Reading a nanobody interface with a small heat shock protein domain

The starting design is a 119-residue nanobody with no reliably predicted position on its target, an SHSP domain-containing protein from Pseudomonadota. Every structure here is computed, and every outcome comes from comparing predicted interfaces rather than from measurement.

Target sequence: MHSKDLSRFMWSEALSLLDRADRLHRQFFRPAAMRAPTWEPPVDVVESANRLYVTVALPGVEPETISLSRDEEAMTICAHRAFPVGAASGARIRALEIPHGRFERRIPLPAHAFSLVEQRLHNGCLTLIFSRKEST

Starting nanobody: QVQLVESGGGLVQAGGSLRLSCAASGSINLFYDNGWYRQAPGKQRELVAAITFDGDINYADSVKGRFTISRDNAKNTVYLQMNSLKPGDTAVYYCNLEFGWNGKKHDYWGQGTQVTVSS

This is the structural model for those sequences.
Amino acid sequence: MHSKDLSRFMWSEALSLLDRADRLHRQFFRPAAMRAPTWEPPVDVVESANRLYVTVALPGVEPETISLSRDEEAMTICAHRAFPVGAASGARIRALEIPHGRFERRIPLPAHAFSLVEQRLHNGCLTLIFSRKEST
Amino acid sequence: QVQLVESGGGLVQAGGSLRLSCAASGSINLFYDNGWYRQAPGKQRELVAAITFDGDINYADSVKGRFTISRDNAKNTVYLQMNSLKPGDTAVYYCNLEFGWNGKKHDYWGQGTQVTVSS
């Protein structure tokens, strides 16, 4: 790993930590809203060879509620999980820790650098696999 | 389940223009690619133009410079602007939507819209 590559890696890690802290901050300081809370799902981003693997935790989300969009600099994942089955019929809630309502996450991913190869939803995880575009 | 509805076909004189539209509806909110294909009587269906979700575009050699594909992601609608039409462009034009999901390729087709170019 060249020193420039190591510096980029360390900077990327620092940005990731700052982004995580900001997400926690927004969870505590969200303005009052007329709609259900918005959650930022956890994401893994792993690069191996010329492939980029993006995994988004969307527990209990139906495929029909997932919306994917992309601009030149990033992609955005939106999804929705309905209130848990059984809890809406006068049920007694003992614990309710898995997020429900609206999910939204923006992931930096330059459109000109990566092409989508595969998308799948399995075991409550949305997996998007990209191939790095060849630059001549 | 995805439904595709083509519109904009018709009869036009050689040298004229038409704009085809294909609106997608149904249970698809994933990244997908679009294509326009055509099939003339007695011929196999052939690709005319394709646009990937990333915006990469390909044209058949026979339509390069005359046809333009575009896509409005907010409306889930793909367009084919056909200029300088020739009698040889007469065919049924089909809209296609294609994506990979869980390791499998899926594709959907519209009913087709007739384009007739008179000389």

Numbering is sequential along each chain, not by an antibody scheme. Residues are the nanobody's unless marked as the target's. Each mutant derives from the best design so far, called the parent, which stays until a mutant outperforms it.

We begin with F31L in CDR1 and N102H in CDR3, where neither old residue has assignable contacts. The mutant is predicted to be neither stronger nor weaker than the parent. It also lacks a dependable pose, so contacts explain nothing here.

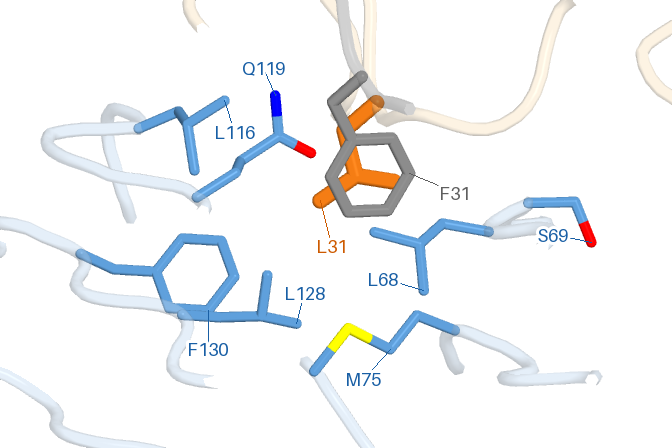
F31L near target L68, M75 and L116, with the old side chain gray, the new orange and target residues blue. In every panel, a dashed line is a polar contact in that particular model; the discussion ignores those that don't recur across predictions.

Next come T52E in CDR2 and G100R and N102H in CDR3, again without known contacts. According to the prediction, this mutant binds far better, and it becomes the parent. E52 forms a salt bridge with target K133, and the R100 backbone hydrogen-bonds to target Q119. H102 hydrogen-bonds along the target strand at E118, Q119 and L121 and rests against its R120 and L121. Charge pairing and strand pairing plausibly anchor the nanobody together.

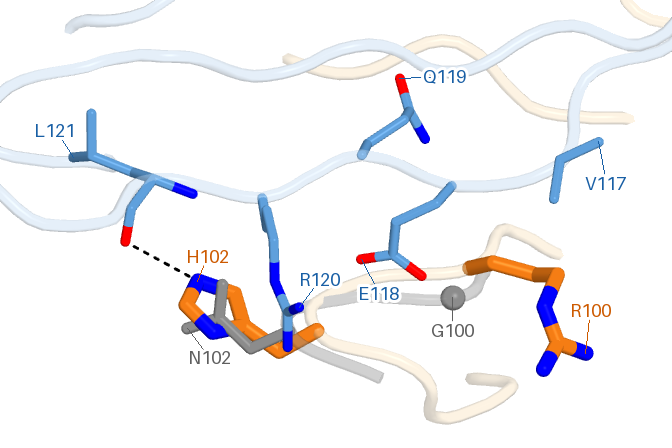
N102H and G100R beside target V117 through L121.

N29S, D56K and H102N alter all three loops. N29 hydrogen-bonds to the target backbone at E64 and L68, D56 engages target H112 and K133, and H102 holds the strand. The mutant is expected to bind far more loosely than the parent. No reliable pose remains, perhaps partly because K56 would repel target K133.

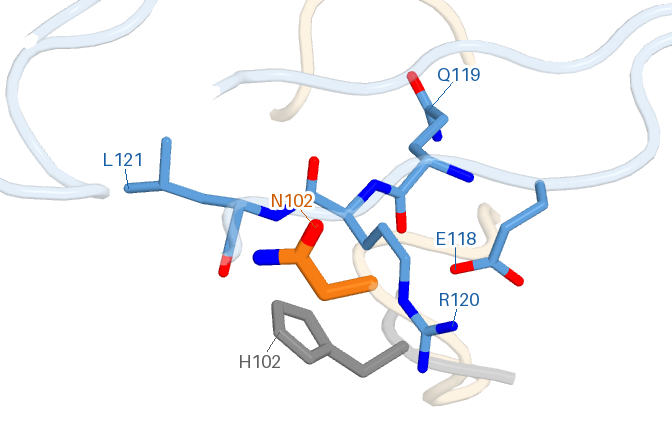
H102N laid onto the parent's pose, beside target E118 through L121.

N29V removes that hydrogen-bonding amide, while W101Y shrinks a CDR3 ring lying across target Q119, R120 and L121. This mutant is the weaker predicted binder. The pose shifts: V29 makes no lasting contact, Y101 keeps only target Q119, and F31 moves toward target L116 and L128. Either lost anchor could be responsible.

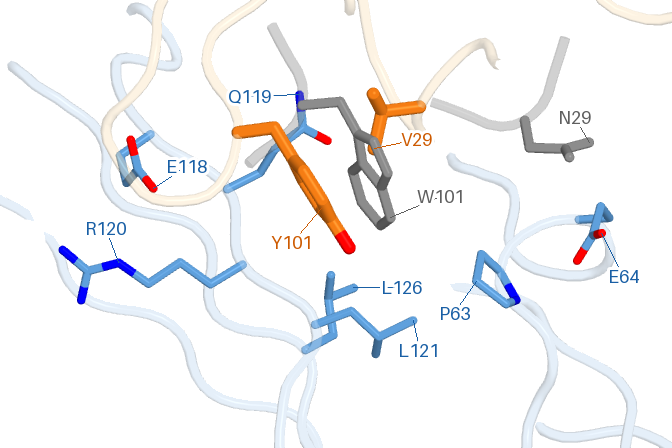
W101Y and N29V with target E64, Q119, R120 and L121.

E52N, F99Y and H102N change a partner of target K133, a CDR3 ring grazing target Q119, and the strand-binding histidine. By prediction, the mutant binds far worse than the parent. N52 loses the salt bridge, Y99 stays peripheral, and N102 keeps its backbone pairing but no longer packs against target L121. Lost charge and lost packing may both contribute.

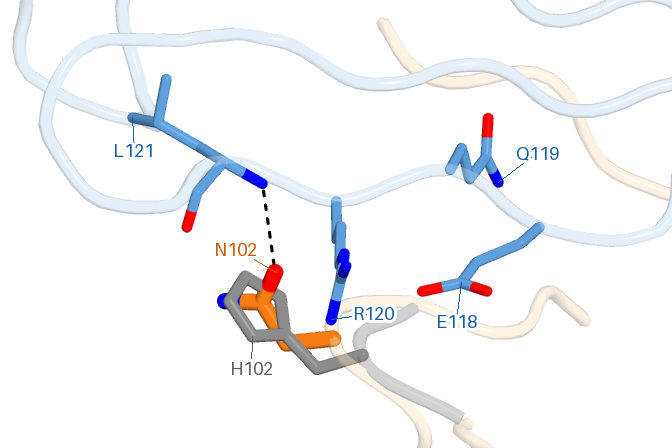
H102N beside target E118, Q119, R120 and L121.

Now take L30I and F31W in CDR1. L30 only brushes the target, whereas F31 sits against target L68, S69, R70 and M75. Binding is expected to be far looser. The pose becomes uncertain, possibly because tryptophan is too bulky for this patch, though I30 cannot be excluded as a cause.

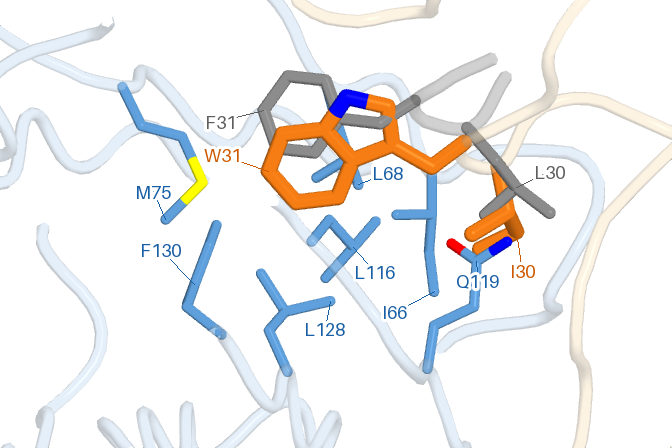
F31W and L30I near target L68, M75, L116 and Q119.

N29S, F31L and E52K alter the link to target E64, the ring on that patch, and the bridge to target K133. The mutant is modelled as much the weaker binder. It has no dependable pose, and placing lysine opposite lysine is a reasonable suspect.

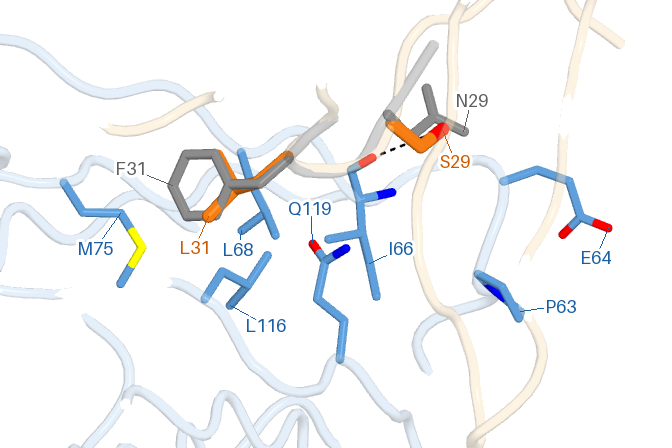
F31L and N29S near target E64, L68 and M75.

F31L now comes with F53D in CDR2. F31 occupies the patch around target L68, and F53 lies against target R70, S115, L116 and F130. The prediction has this mutant binding better, and it becomes the parent. L31 gives up target M75 but reaches target L116, Q119 and F130, while D53 forms a salt bridge with target R70. Leucine seems to take over hydrophobic surface that F53 vacates, so the changes may cooperate.

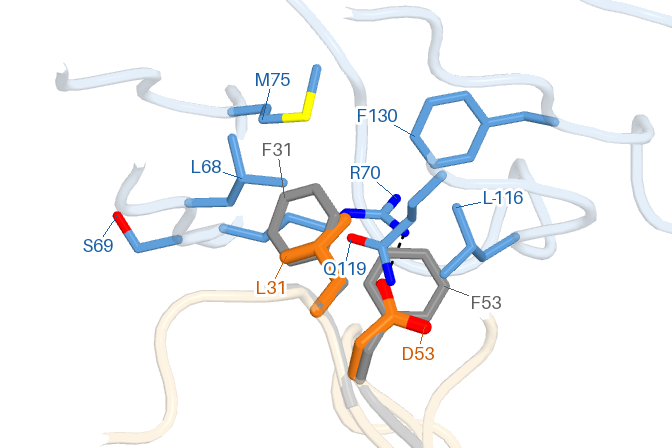
F31L and F53D with target L68, R70, L116 and F130.

L30W enlarges a residue skimming target L68 and Q119, and W101L trims the ring spanning target Q119 to L121. Predicted binding is about indistinguishable from the parent's, so neither change is kept. W30 packs against target L68, Q119 and L126, while L101 retains only target Q119 and L31 loses some packing. Gains and losses may cancel.

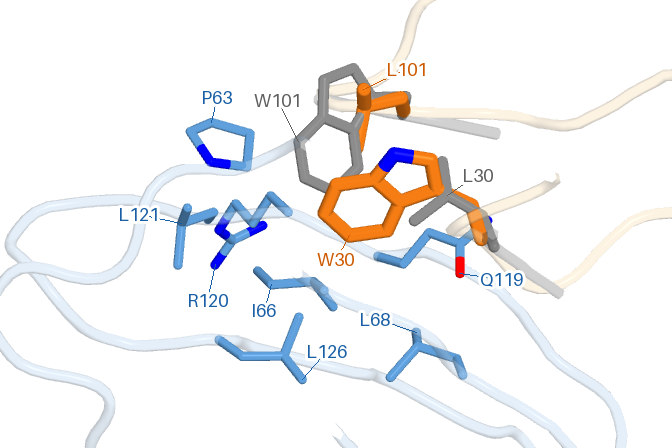
W101L and L30W near target L68, Q119, L121 and L126.

D53F, F99Y and H102N replace the partner of target R70, the ring near target Q119, and the histidine on the strand. This is by far the weaker binder in the computed comparison. F53 recovers its earlier packing at the cost of the salt bridge, Y99 adds nothing, and N102 keeps the hydrogen bonds but not the packing against target L121. Strand hydrogen bonds alone appear insufficient.

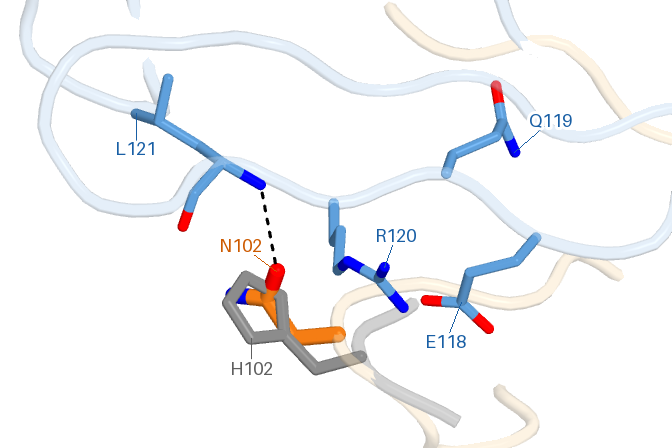
H102N alongside target E118 through L121.

E52V and D56N neutralize two partners of target K133, and W101L shortens the side chain covering the strand. According to the prediction, the mutant binds far worse. Both salt bridges vanish, and L101 touches only target R120. Since W101L is tolerated alongside L30W, the missing charges are the likelier cause, although W30 may compensate there.

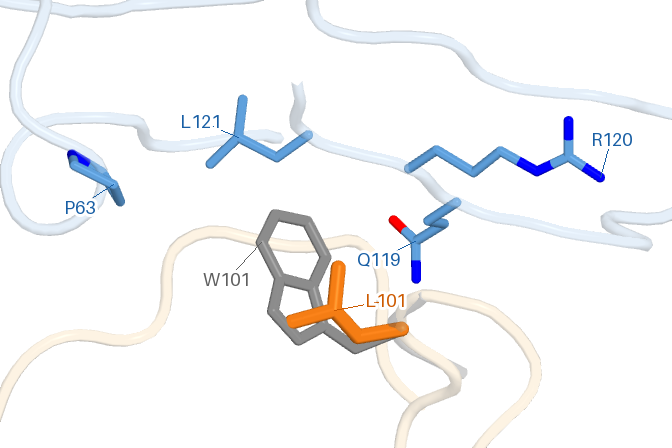
W101L near target P63, Q119, R120 and L121.

L31F returns a ring to the patch around target L68 and F130, and D56G deletes a side chain engaging target H112 and K133. Expected binding is looser than the parent's. F31 regains target M75 but misses target F130, and G56 merely grazes target H112. The lost salt bridge is a plausible cost, inseparable here from the altered packing.

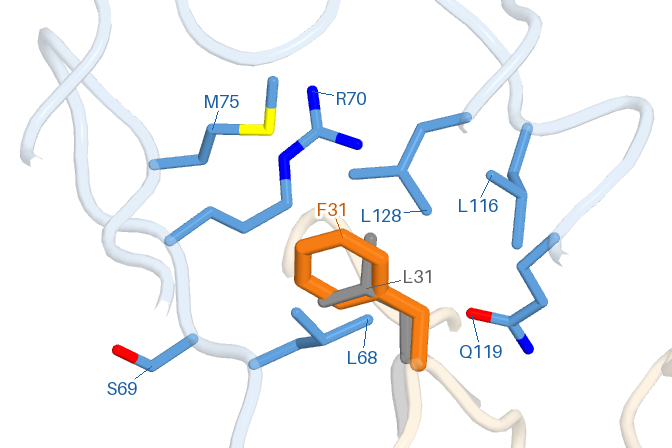
L31F among target L68, R70, M75 and L116.

L31A cuts back the same leucine, while R100Y replaces a residue that meets target Q119 through its backbone. The mutant is predicted to be a far weaker binder. Both positions keep their backbone hydrogen bonds, but A31 loses all the leucine's packing, which points to an underfilled hydrophobic patch.

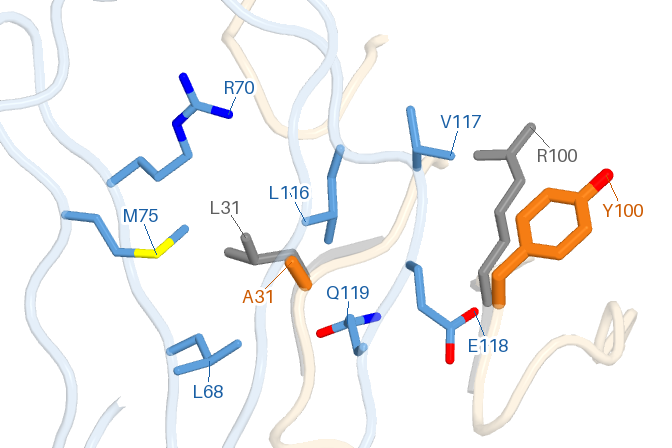
L31A and R100Y near target L68, L116, V117 and Q119.

Consider D54R, R100L and H102Q. In CDR2, D54 touches target R70, A111 and H112 and pairs with target K133, while the other two line the strand. The prediction has the mutant binding worse. R54 gains a hydrogen bond to target S115 but brings positive charge near target K133, and the E52 bridge is lost too. L100 reaches target V117 and Q102 keeps the histidine's packing, so charge is the likelier problem.

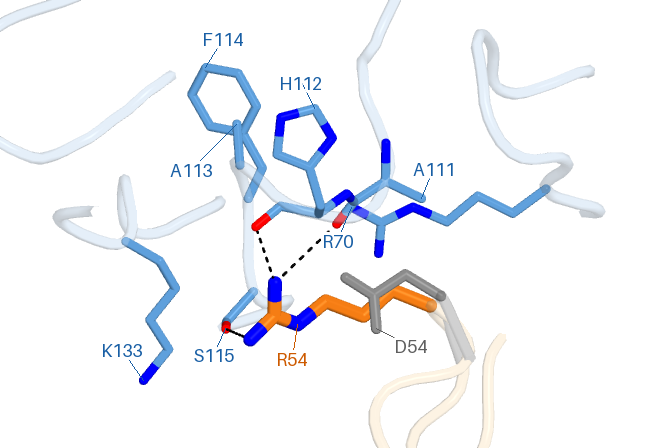
D54R with target A111, H112, S115 and K133.

D54Q and D56L remove two acids facing target K133, and G103E adds a side chain where the CDR3 backbone bonds to target E118. Binding is computed to be far looser. No trustworthy pose survives, which could reflect lost salt bridges, or crowding and repulsion near target E118.

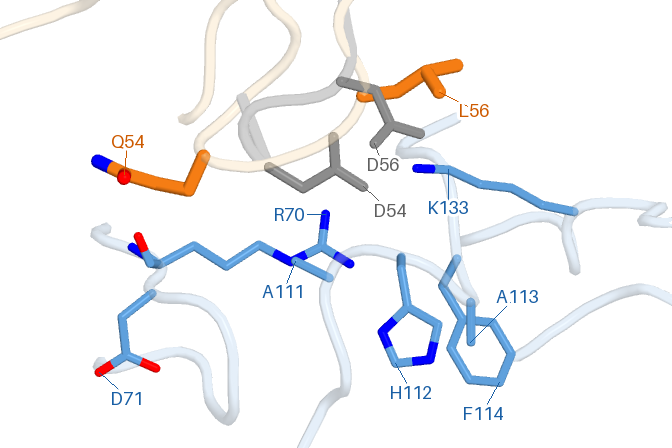
D54Q and D56L near target R70, H112 and K133.

D53R and D56S replace the acids paired with target R70 and K133, respectively. Against the parent, this is much the weaker predicted binder. Its placement is unresolved, plausibly because one attraction turns to repulsion while another disappears.

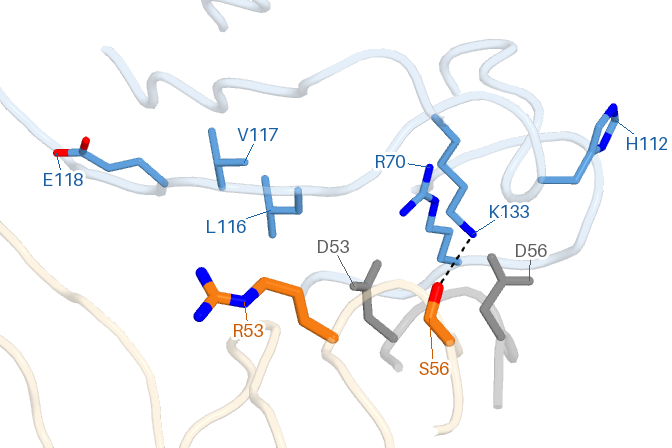
D56S and D53R near target R70, H112 and K133.

W101L and H102N shrink the neighbors that both rest on target R120 and L121. By prediction, the mutant binds far worse. Neither new side chain packs against target L121, and the backbone bonds to target E118 are lost, suggesting that the larger side chains help seat the loop.

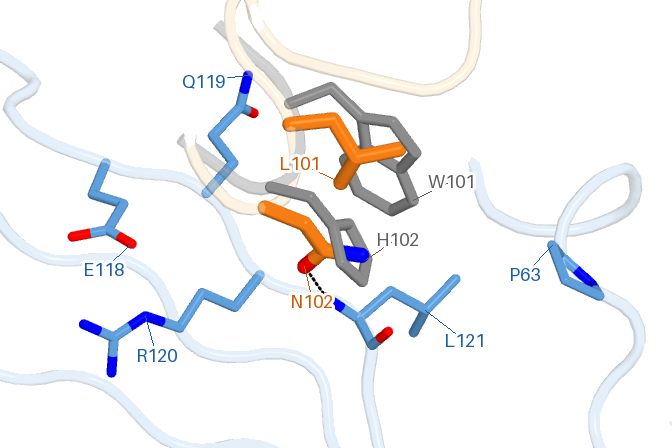
H102N and W101L beside target E118 through L121.

The best design overall is therefore the parent carrying F31L, T52E, F53D, G100R and N102H. It is predicted to bind far better than the start, with moderate confidence in its interface.

Final nanobody: QVQLVESGGGLVQAGGSLRLSCAASGSINLLYDNGWYRQAPGKQRELVAAIEDDGDINYADSVKGRFTISRDNAKNTVYLQMNSLKPGDTAVYYCNLEFRWHGKKHDYWGQGTQVTVSS

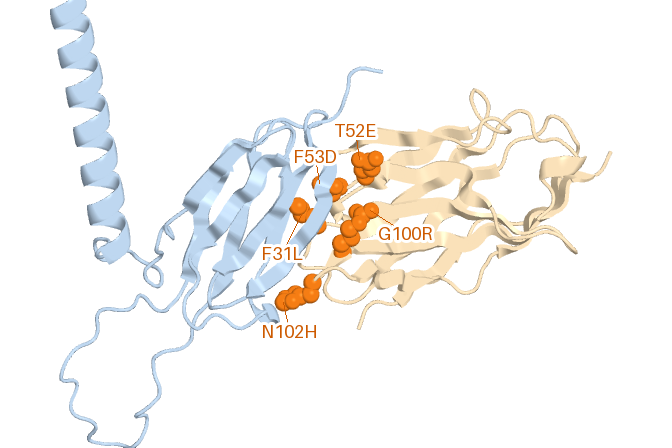
The final complex, with the target pale blue, the nanobody pale orange and side chains that differ from the start as orange spheres.

What does this target want? Because changes come in groups, each position's role is an inference. The predictions favor an acidic CDR2, with E52, D54 and D56 around target K133 and D53 facing target R70. In CDR1 they favor a medium-sized hydrophobic residue, L31, against target L68, L116 and F130, with N29 pairing along the target backbone. In CDR3 they favor backbone hydrogen bonds to the target strand from E118 to L121, covered by the rings of W101 and H102. They disfavor neutralizing or reversing the CDR2 acids, alanine or tryptophan at 31, asparagine at 102, and a smaller residue at 101 without added packing nearby.